The target is a PilT protein domain protein from Thermoproteota: MSRRGLRLLLDTSFLLPVLGFETSQRVMRALPRLAGHELYYSEISLLEALWKIVKVLRGRPAGDIQRVVEGVQAIRDSMSHAPMTAEAVEQAIRMYMMGHRDMVDNLLYSIALANNLTLLTIDDSLVEFIRRHKLPEEHITTPEEL

The starting antibody Fv, numbered sequentially along each chain: VH: EVKLEESGGGLVQPGGSMKLSCAASGFTSNNYIIDWVRQSPEKGLEWVAEIYRFPILIAIHYAESVKGRFTVSRDDSKSSVYLQMNSLRAEDTGIYYCSGLALDYWGQGTLVTVSA VL: QVVLTQSPGIMSASPGEKVTITCSASSSVYVVYWFQQKPGTSPKLWIYSTSNLASGVPARFRGSGSGTSYSLTISRMEAEDAATYYCQQDLYLPPTFGGGTKLEIK

The two are predicted to dock like this:
Amino acid sequence: MSRRGLRLLLDTSFLLPVLGFETSQRVMRALPRLAGHELYYSEISLLEALWKIVKVLRGRPAGDIQRVVEGVQAIRDSMSHAPMTAEAVEQAIRMYMMGHRDMVDNLLYSIALANNLTLLTIDDSLVEFIRRHKLPEEHITTPEEL
Amino acid sequence: EVKLEESGGGLVQPGGSMKLSCAASGFTSNNYIIDWVRQSPEKGLEWVAEIYRFPILIAIHYAESVKGRFTVSRDDSKSSVYLQMNSLRAEDTGIYYCSGLALDYWGQGTLVTVSA
Amino acid sequence: QVVLTQSPGIMSASPGEKVTITCSASSSVYVVYWFQQKPGTSPKLWIYSTSNLASGVPARFRGSGSGTSYSLTISRMEAEDAATYYCQQDLYLPPTFGGGTKLEIK
């Protein structure tokens, strides 16, 4: 399989830098390795990012808000939207019932599965859960595997 | 097809300046990375600098040995990346490569010789 | 910064011999990359993410390892494999390369 040309659904951590918020070195060093792939986003990740951002924007200059707004537009202009389907909702609920309690992660993986995408994540516990329960592993990956 | 071509190398005296160019084509968007890597017999392969764009994020990083002396820039209208090298030292001598997509693609290299 | 130490620095192998080149990291990295370089040419990506062969790389090559210890193996040496091989990490800034292993054919 080609090293490039994957269809990657980005988890929230990979969207935050576009919005002006640096994250872990693991994420920041991975950003250059996304070149050459098709990038997708979900509104679920944008909502999660906004919740994280408002917790740290208190007392920040209006320029930081403007960067967030410009970042969202840039994501919409340069990445493809991955819709949340009924099938993705069902799968996310089943993952919750199987013991994975983070519904954002459940939805993102399930959106990737339903749209034939690969979720890019740094959440090792999600990756382990997928493997342990023998869910399709071709729909999840980590930056190290790029 | 990704193509990278370096130019601008040559002979320069210590303390001098030189500007290298990397002509890049075949990338699918402006969301690409260019790294500068140099090679010498003494140090082997040594990463020098990188510049990349990830939507509106622009990131530039330098090796500690060149910080303050080298500057990377890009001109998307010309599909080119530049390495401005100032206050050159003998240890900067080497073949300078530009590479793309996290070192997947390399140009042919351009020789920089810093000698009195 | 992460220092990558390759061993051996130079080695020779006869056609058909098994070759192993090692790359040791000063601290744990998740993966390494391998590059092949022949005289007068630029490096080529050879193995990525520790064990995946780049396009066009013969199946006799294999990459393996984890943590601080990585290797490149050629199951049966061929004359065209004579080259210098470099390992590289890019988990931590600055990205760093090993010193190279020059592999010669006997």

All structures and binding effects here are computed, not measured.

Should VH Y52R be prioritized when choosing which binders to make? No, predicted binding falls sharply. In CDR-H2, Y52 packs against the target's L31 and P32, whereas the arginine variant cannot be placed on the target with confidence. A flexible, charged side chain is probably a poor stand-in for an aromatic ring on this nonpolar patch.

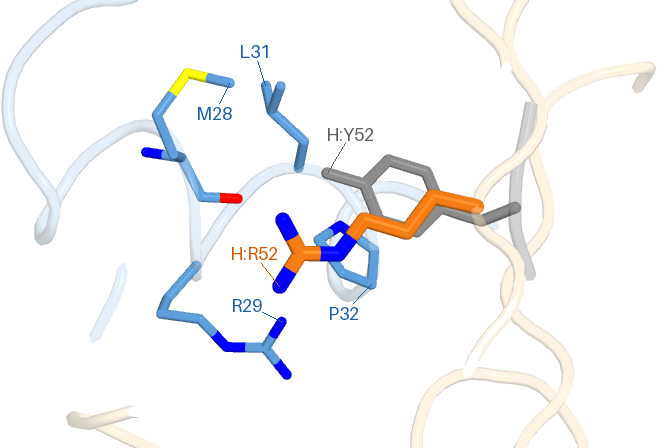
VH Y52R, laid onto the earlier design's pose near target L31 and P32, with the old side chain gray, the new one orange and target residues blue. Each close-up shows one of several predicted models, with close polar atoms joined by dashes; a bond that most other predictions lack is treated as absent in the text.

Would VH L101Q help or hurt the interaction with the target? Neither, really, in the prediction. The CDR-H3 leucine packs on target R4 and A35 and hydrogen-bonds to R4 through its backbone. Glutamine only grazes A35 and G36, and the contacts do not explain why that costs so little. Leucine stays.

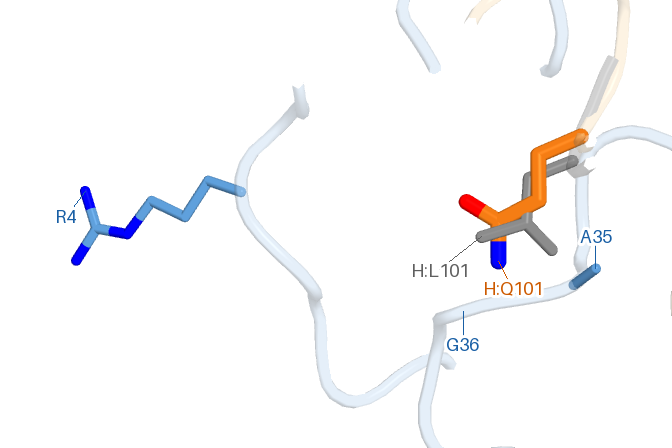
VH L101Q beside target R4, A35 and G36.

What does VH P55L do to binding? It strengthens predicted binding. The CDR-H2 proline rests on target V18, A74 and M79, and leucine keeps these while reaching I75. Its longer side chain plausibly fills this hydrophobic site better, even though VH Y52 loses touch with L31 and VH F54 with M79. This variant becomes the incumbent, the best design so far and the basis for further substitutions.

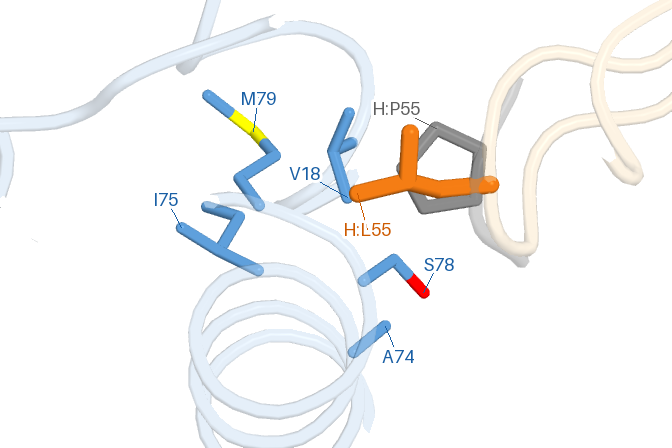
VH P55L among target V18, A74, I75, S78 and M79.

How is binding affected by VH F54L? Positively, according to the model, and the substitution is carried forward. The incumbent's phenylalanine touches target V18, L31, L34 and L39, and leucine keeps all but L39. VH Y52 regains L31 and VH L101 gains packing on R4, while VL S49 loses a hydrogen bond to the L146 backbone. The smaller hydrophobic side chain may let its neighbors settle more comfortably.

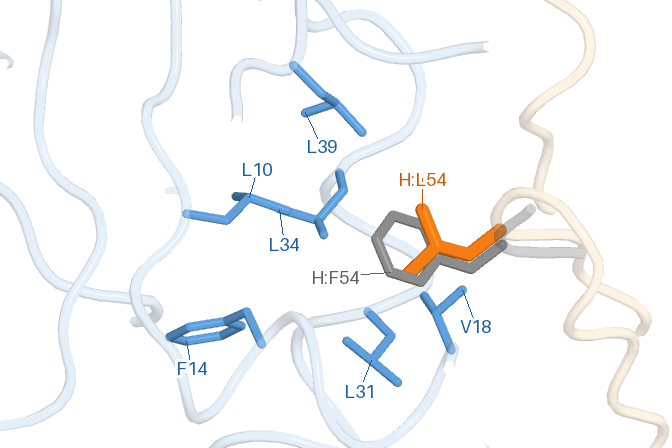
VH F54L among target V18, L31, L34 and L39.

Does VH Y52I/VL D90G leave the binder binding better or worse than the incumbent? Far worse in the prediction, with no reliable binding pose. The pair removes both the ring that lies on target L31 and P32 and the CDR-L3 aspartate that forms salt bridges with R29 and R33. Either loss could matter, and this variant cannot separate them.

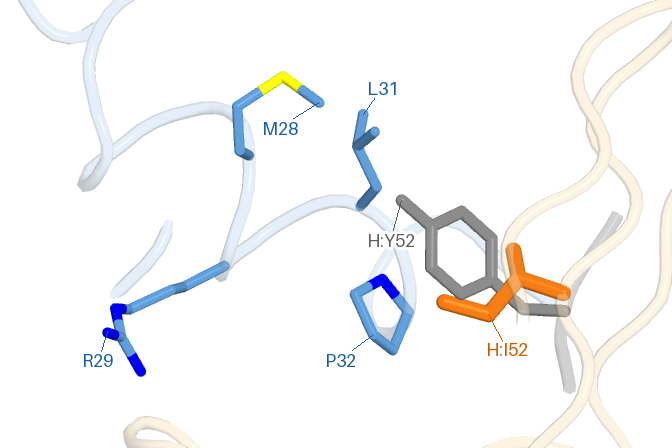
VH Y52I with target M28, R29, L31 and P32.

Does VH I33V/VL Y30L deserve priority? Yes, expected binding rises, and this variant becomes the incumbent. In CDR-H1, valine packs on target P32 as isoleucine does, and in CDR-L1, leucine packs on R26 and E144 as tyrosine does. Smaller side chains may fit more easily, but the unchanged contacts do not explain the gain, and neither substitution can be credited alone.

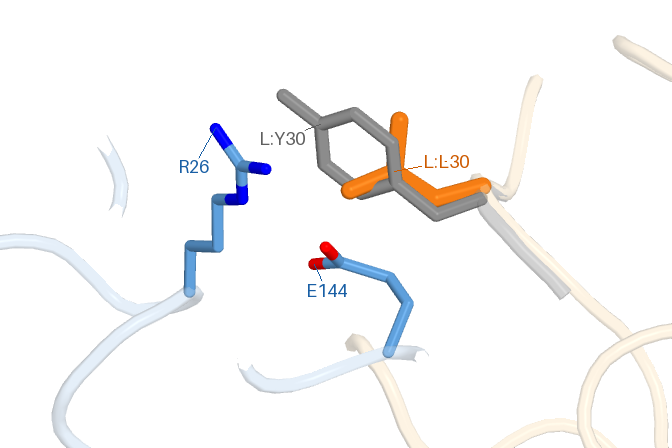
VL Y30L beside target R26 and E144.

Would VH E50Q help or hurt? Neither, as modelled. The CDR-H2 glutamate forms a salt bridge with target R29, while glutamine hydrogen-bonds to it and packs on P32. VL L30 and VL L91 lose contact with R26. A neutral polar partner seems enough here, perhaps because VL D90 also pairs with R29. The incumbent keeps E50.

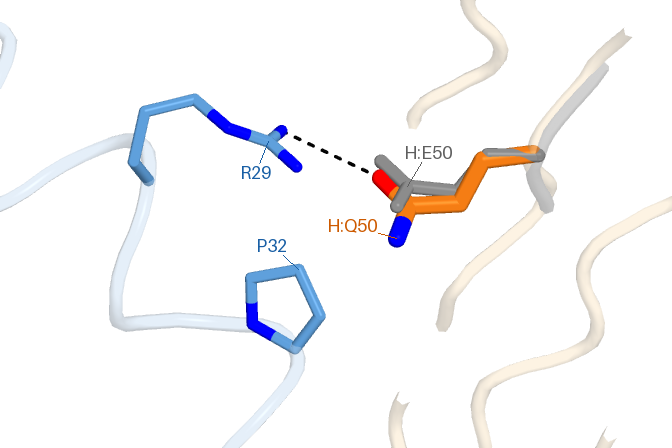
VH E50Q beside target R29 and P32.

What does VH D104H do to binding? Nothing notable; predicted binding holds steady and the aspartate stays. Histidine trades this CDR-H3 position's salt bridges with target R3 and R4 for a hydrogen bond and packing with S2. VH L101 loses R4 and VL L30 loses E144, but VH Y105 gains M1, and VL Y48 gains S2 and E145. The new contacts, mostly at the target's N-terminus, may offset the losses.

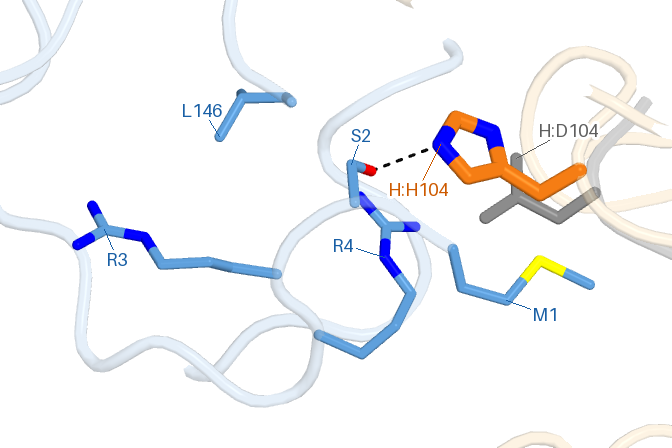
VH D104H near target M1, S2, R3 and R4.

How is binding affected by VH L101F? It isn't, really, in the model, so leucine is retained. Phenylalanine preserves the backbone hydrogen bond to target R4 and the packing on R4 and A35, and also reaches G36. Since glutamine is tolerated too, this position appears fairly indifferent to its side chain.

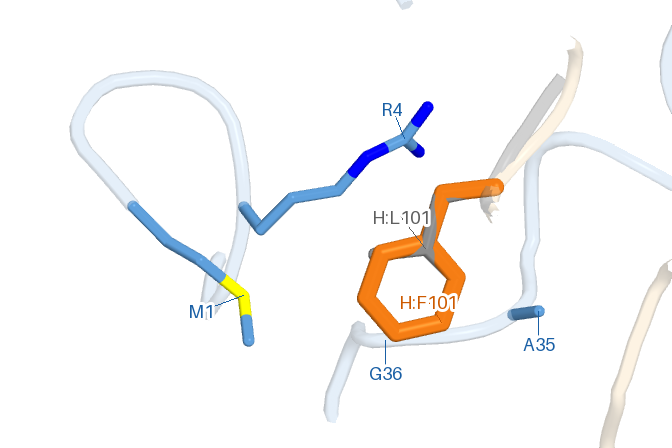
VH L101F beside target R4, A35 and G36.

Does VL L30I leave the binder better or worse off than the incumbent? Neither; computed binding looks about equal. Leucine touches target R26 and E144, and isoleucine touches only E144. The R26 contact therefore seems to contribute little, and the incumbent stands.

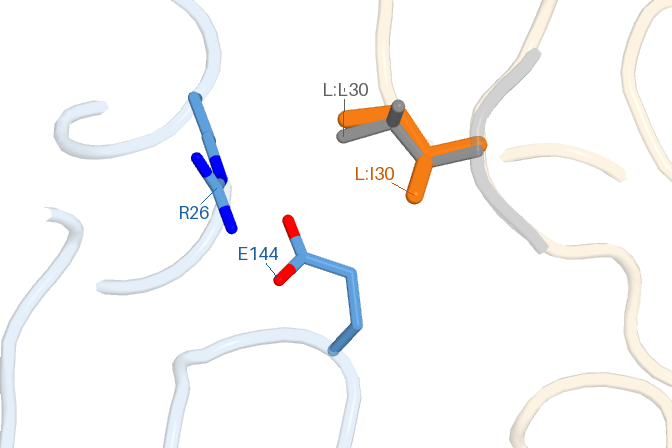
VL L30I near target R26 and E144.

Should VL V31Y/L93A be prioritized? No, predicted binding drops steeply. In CDR-L1, tyrosine keeps the valine's packing on target E144 and adds a hydrogen bond to R33. In CDR-L3, alanine gives up the leucine's packing on R29 and merely brushes Q25. VL D90 also exchanges its salt bridge with R29 for a backbone hydrogen bond. A looser hold on R29 may outweigh small gains by CDR-H3 at R3 and G36, though either substitution could be responsible.

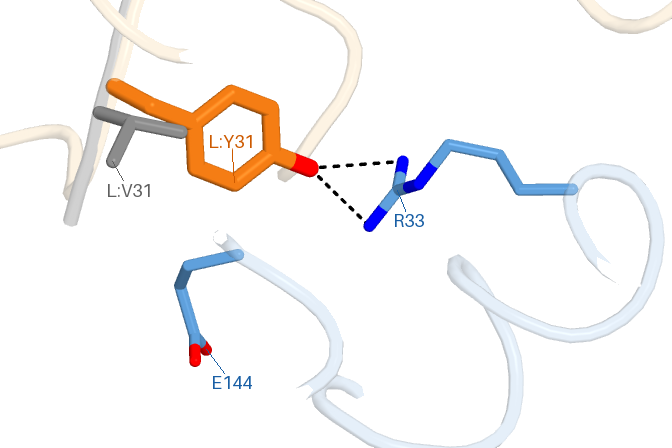
VL V31Y beside target R33 and E144.

Would VL S49R help or hurt the interaction? It is predicted to hurt. The CDR-L2 serine hydrogen-bonds to the backbone of target E144 and packs on E145. Arginine instead packs on E145 and L146 and bonds to their backbone, but brings its positive charge close to R3. VL L30 and VL L91 also lose R26. Charge repulsion, extra bulk or the lost E144 bond could account for the decline, and serine stays.

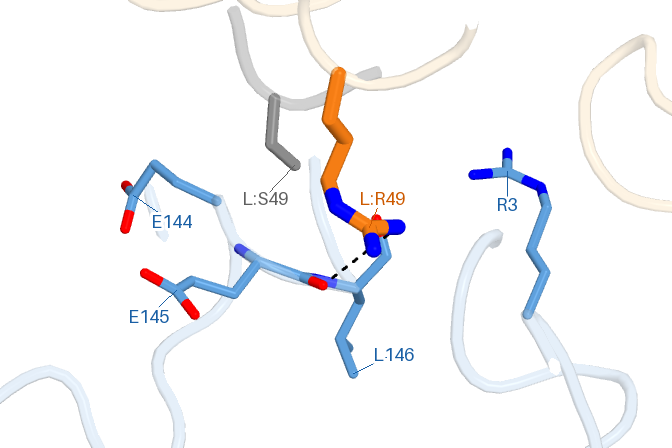
VL S49R near target R3, E144, E145 and L146.

What does VH D104E do to binding? Little; expected binding is about level, and the incumbent is kept. The longer acid preserves the salt bridges with target R3 and R4, adding a hydrogen bond to S2 and packing on R3. Together with the histidine result, this suggests that neither length nor charge is critical here.

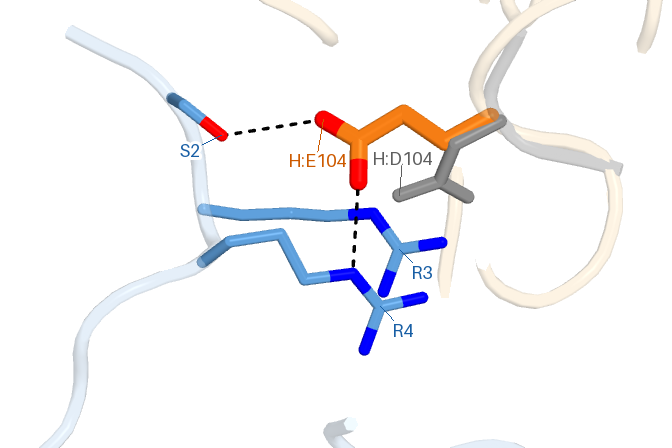
VH D104E beside target S2, R3 and R4.

How is binding affected by VH Y52A? Negatively, in the prediction, so tyrosine remains. Alanine still touches target P32 but no longer reaches L31. Arginine, alanine and isoleucine (the last alongside VL D90G) all appear in poorer variants, which suggests that this patch prefers the broad face of the tyrosine ring.

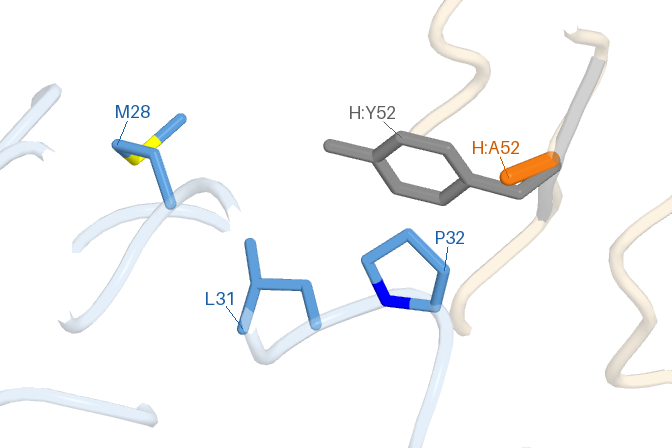
VH Y52A near target M28, L31 and P32.

Does VH N31K/VL S49L leave binding better or worse than the incumbent's? Worse, as computed, and the pair is dropped. The CDR-H1 asparagine packs on target A35, while lysine also reaches L39 and hydrogen-bonds to the backbone of A35 and H37. The VL leucine packs on E145 and L146 but cannot make serine's hydrogen bond to E144. New contacts form elsewhere, including VH N30 with S78, yet VL V31 loses E144, and VL L30 and L91 lose R26. As with S49R, a larger residue may disturb the fit of VL, although the lysine's role is not isolated.

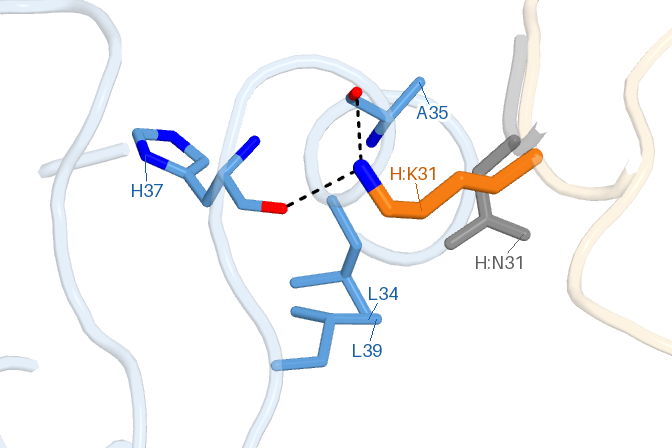
VH N31K near target L34, A35, H37 and L39.

Is VL V31A worth prioritizing? Not particularly; predicted binding is essentially unchanged, and valine is kept. Alanine packs on target E144 as valine does, so a small side chain appears sufficient.

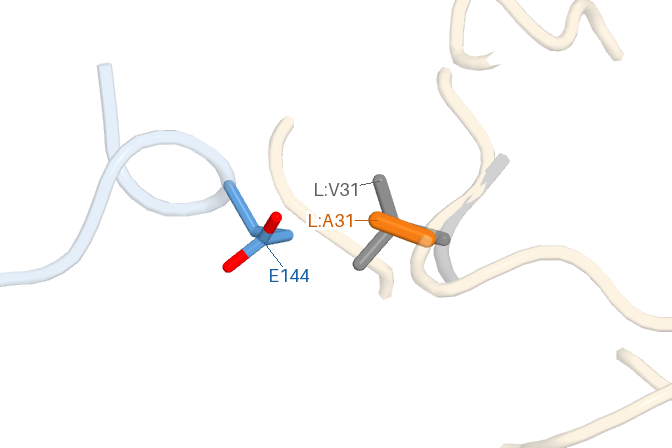
VL V31A beside target E144.

The best design overall carries VH I33V/F54L/P55L and VL Y30L. It has a confidently modelled interface and is predicted to bind far better than the starting design.

Its sequence is: VH: EVKLEESGGGLVQPGGSMKLSCAASGFTSNNYVIDWVRQSPEKGLEWVAEIYRLLILIAIHYAESVKGRFTVSRDDSKSSVYLQMNSLRAEDTGIYYCSGLALDYWGQGTLVTVSA VL: QVVLTQSPGIMSASPGEKVTITCSASSSVLVVYWFQQKPGTSPKLWIYSTSNLASGVPARFRGSGSGTSYSLTISRMEAEDAATYYCQQDLYLPPTFGGGTKLEIK

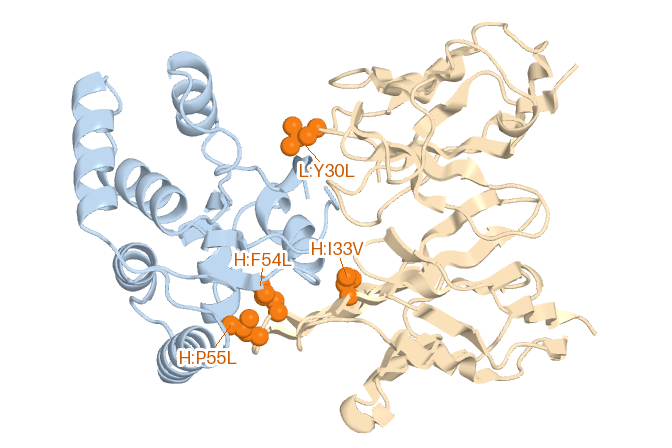
The whole final complex, with the target pale blue, the binder pale orange and side chains that differ from the start as orange spheres.

Against this target, the predictions favor a hydrophobic CDR-H2. They prefer leucine at VH 54 against V18, L31 and L34, leucine at VH 55 against V18, A74, I75 and M79, and tyrosine at VH 52 over L31 and P32. Valine at VH 33 and leucine at VL 30 are favored as a pair.

Around target R29, they support keeping the acid of VL D90 and the nonpolar packing of VL L93, though each is changed only alongside another substitution. VH 50 accepts glutamate or glutamine. Near the target's C-terminus, they favor a small hydrogen-bonding serine at VL 49. VH 101 and VH 104 tolerate varied side chains, and VL 31 accepts valine or alanine.

The predictions argue against replacing VH Y52, loosening the VL contacts with R29, and placing a bulky or positive residue at VL 49. Extra contacts alone do not reliably improve predicted binding.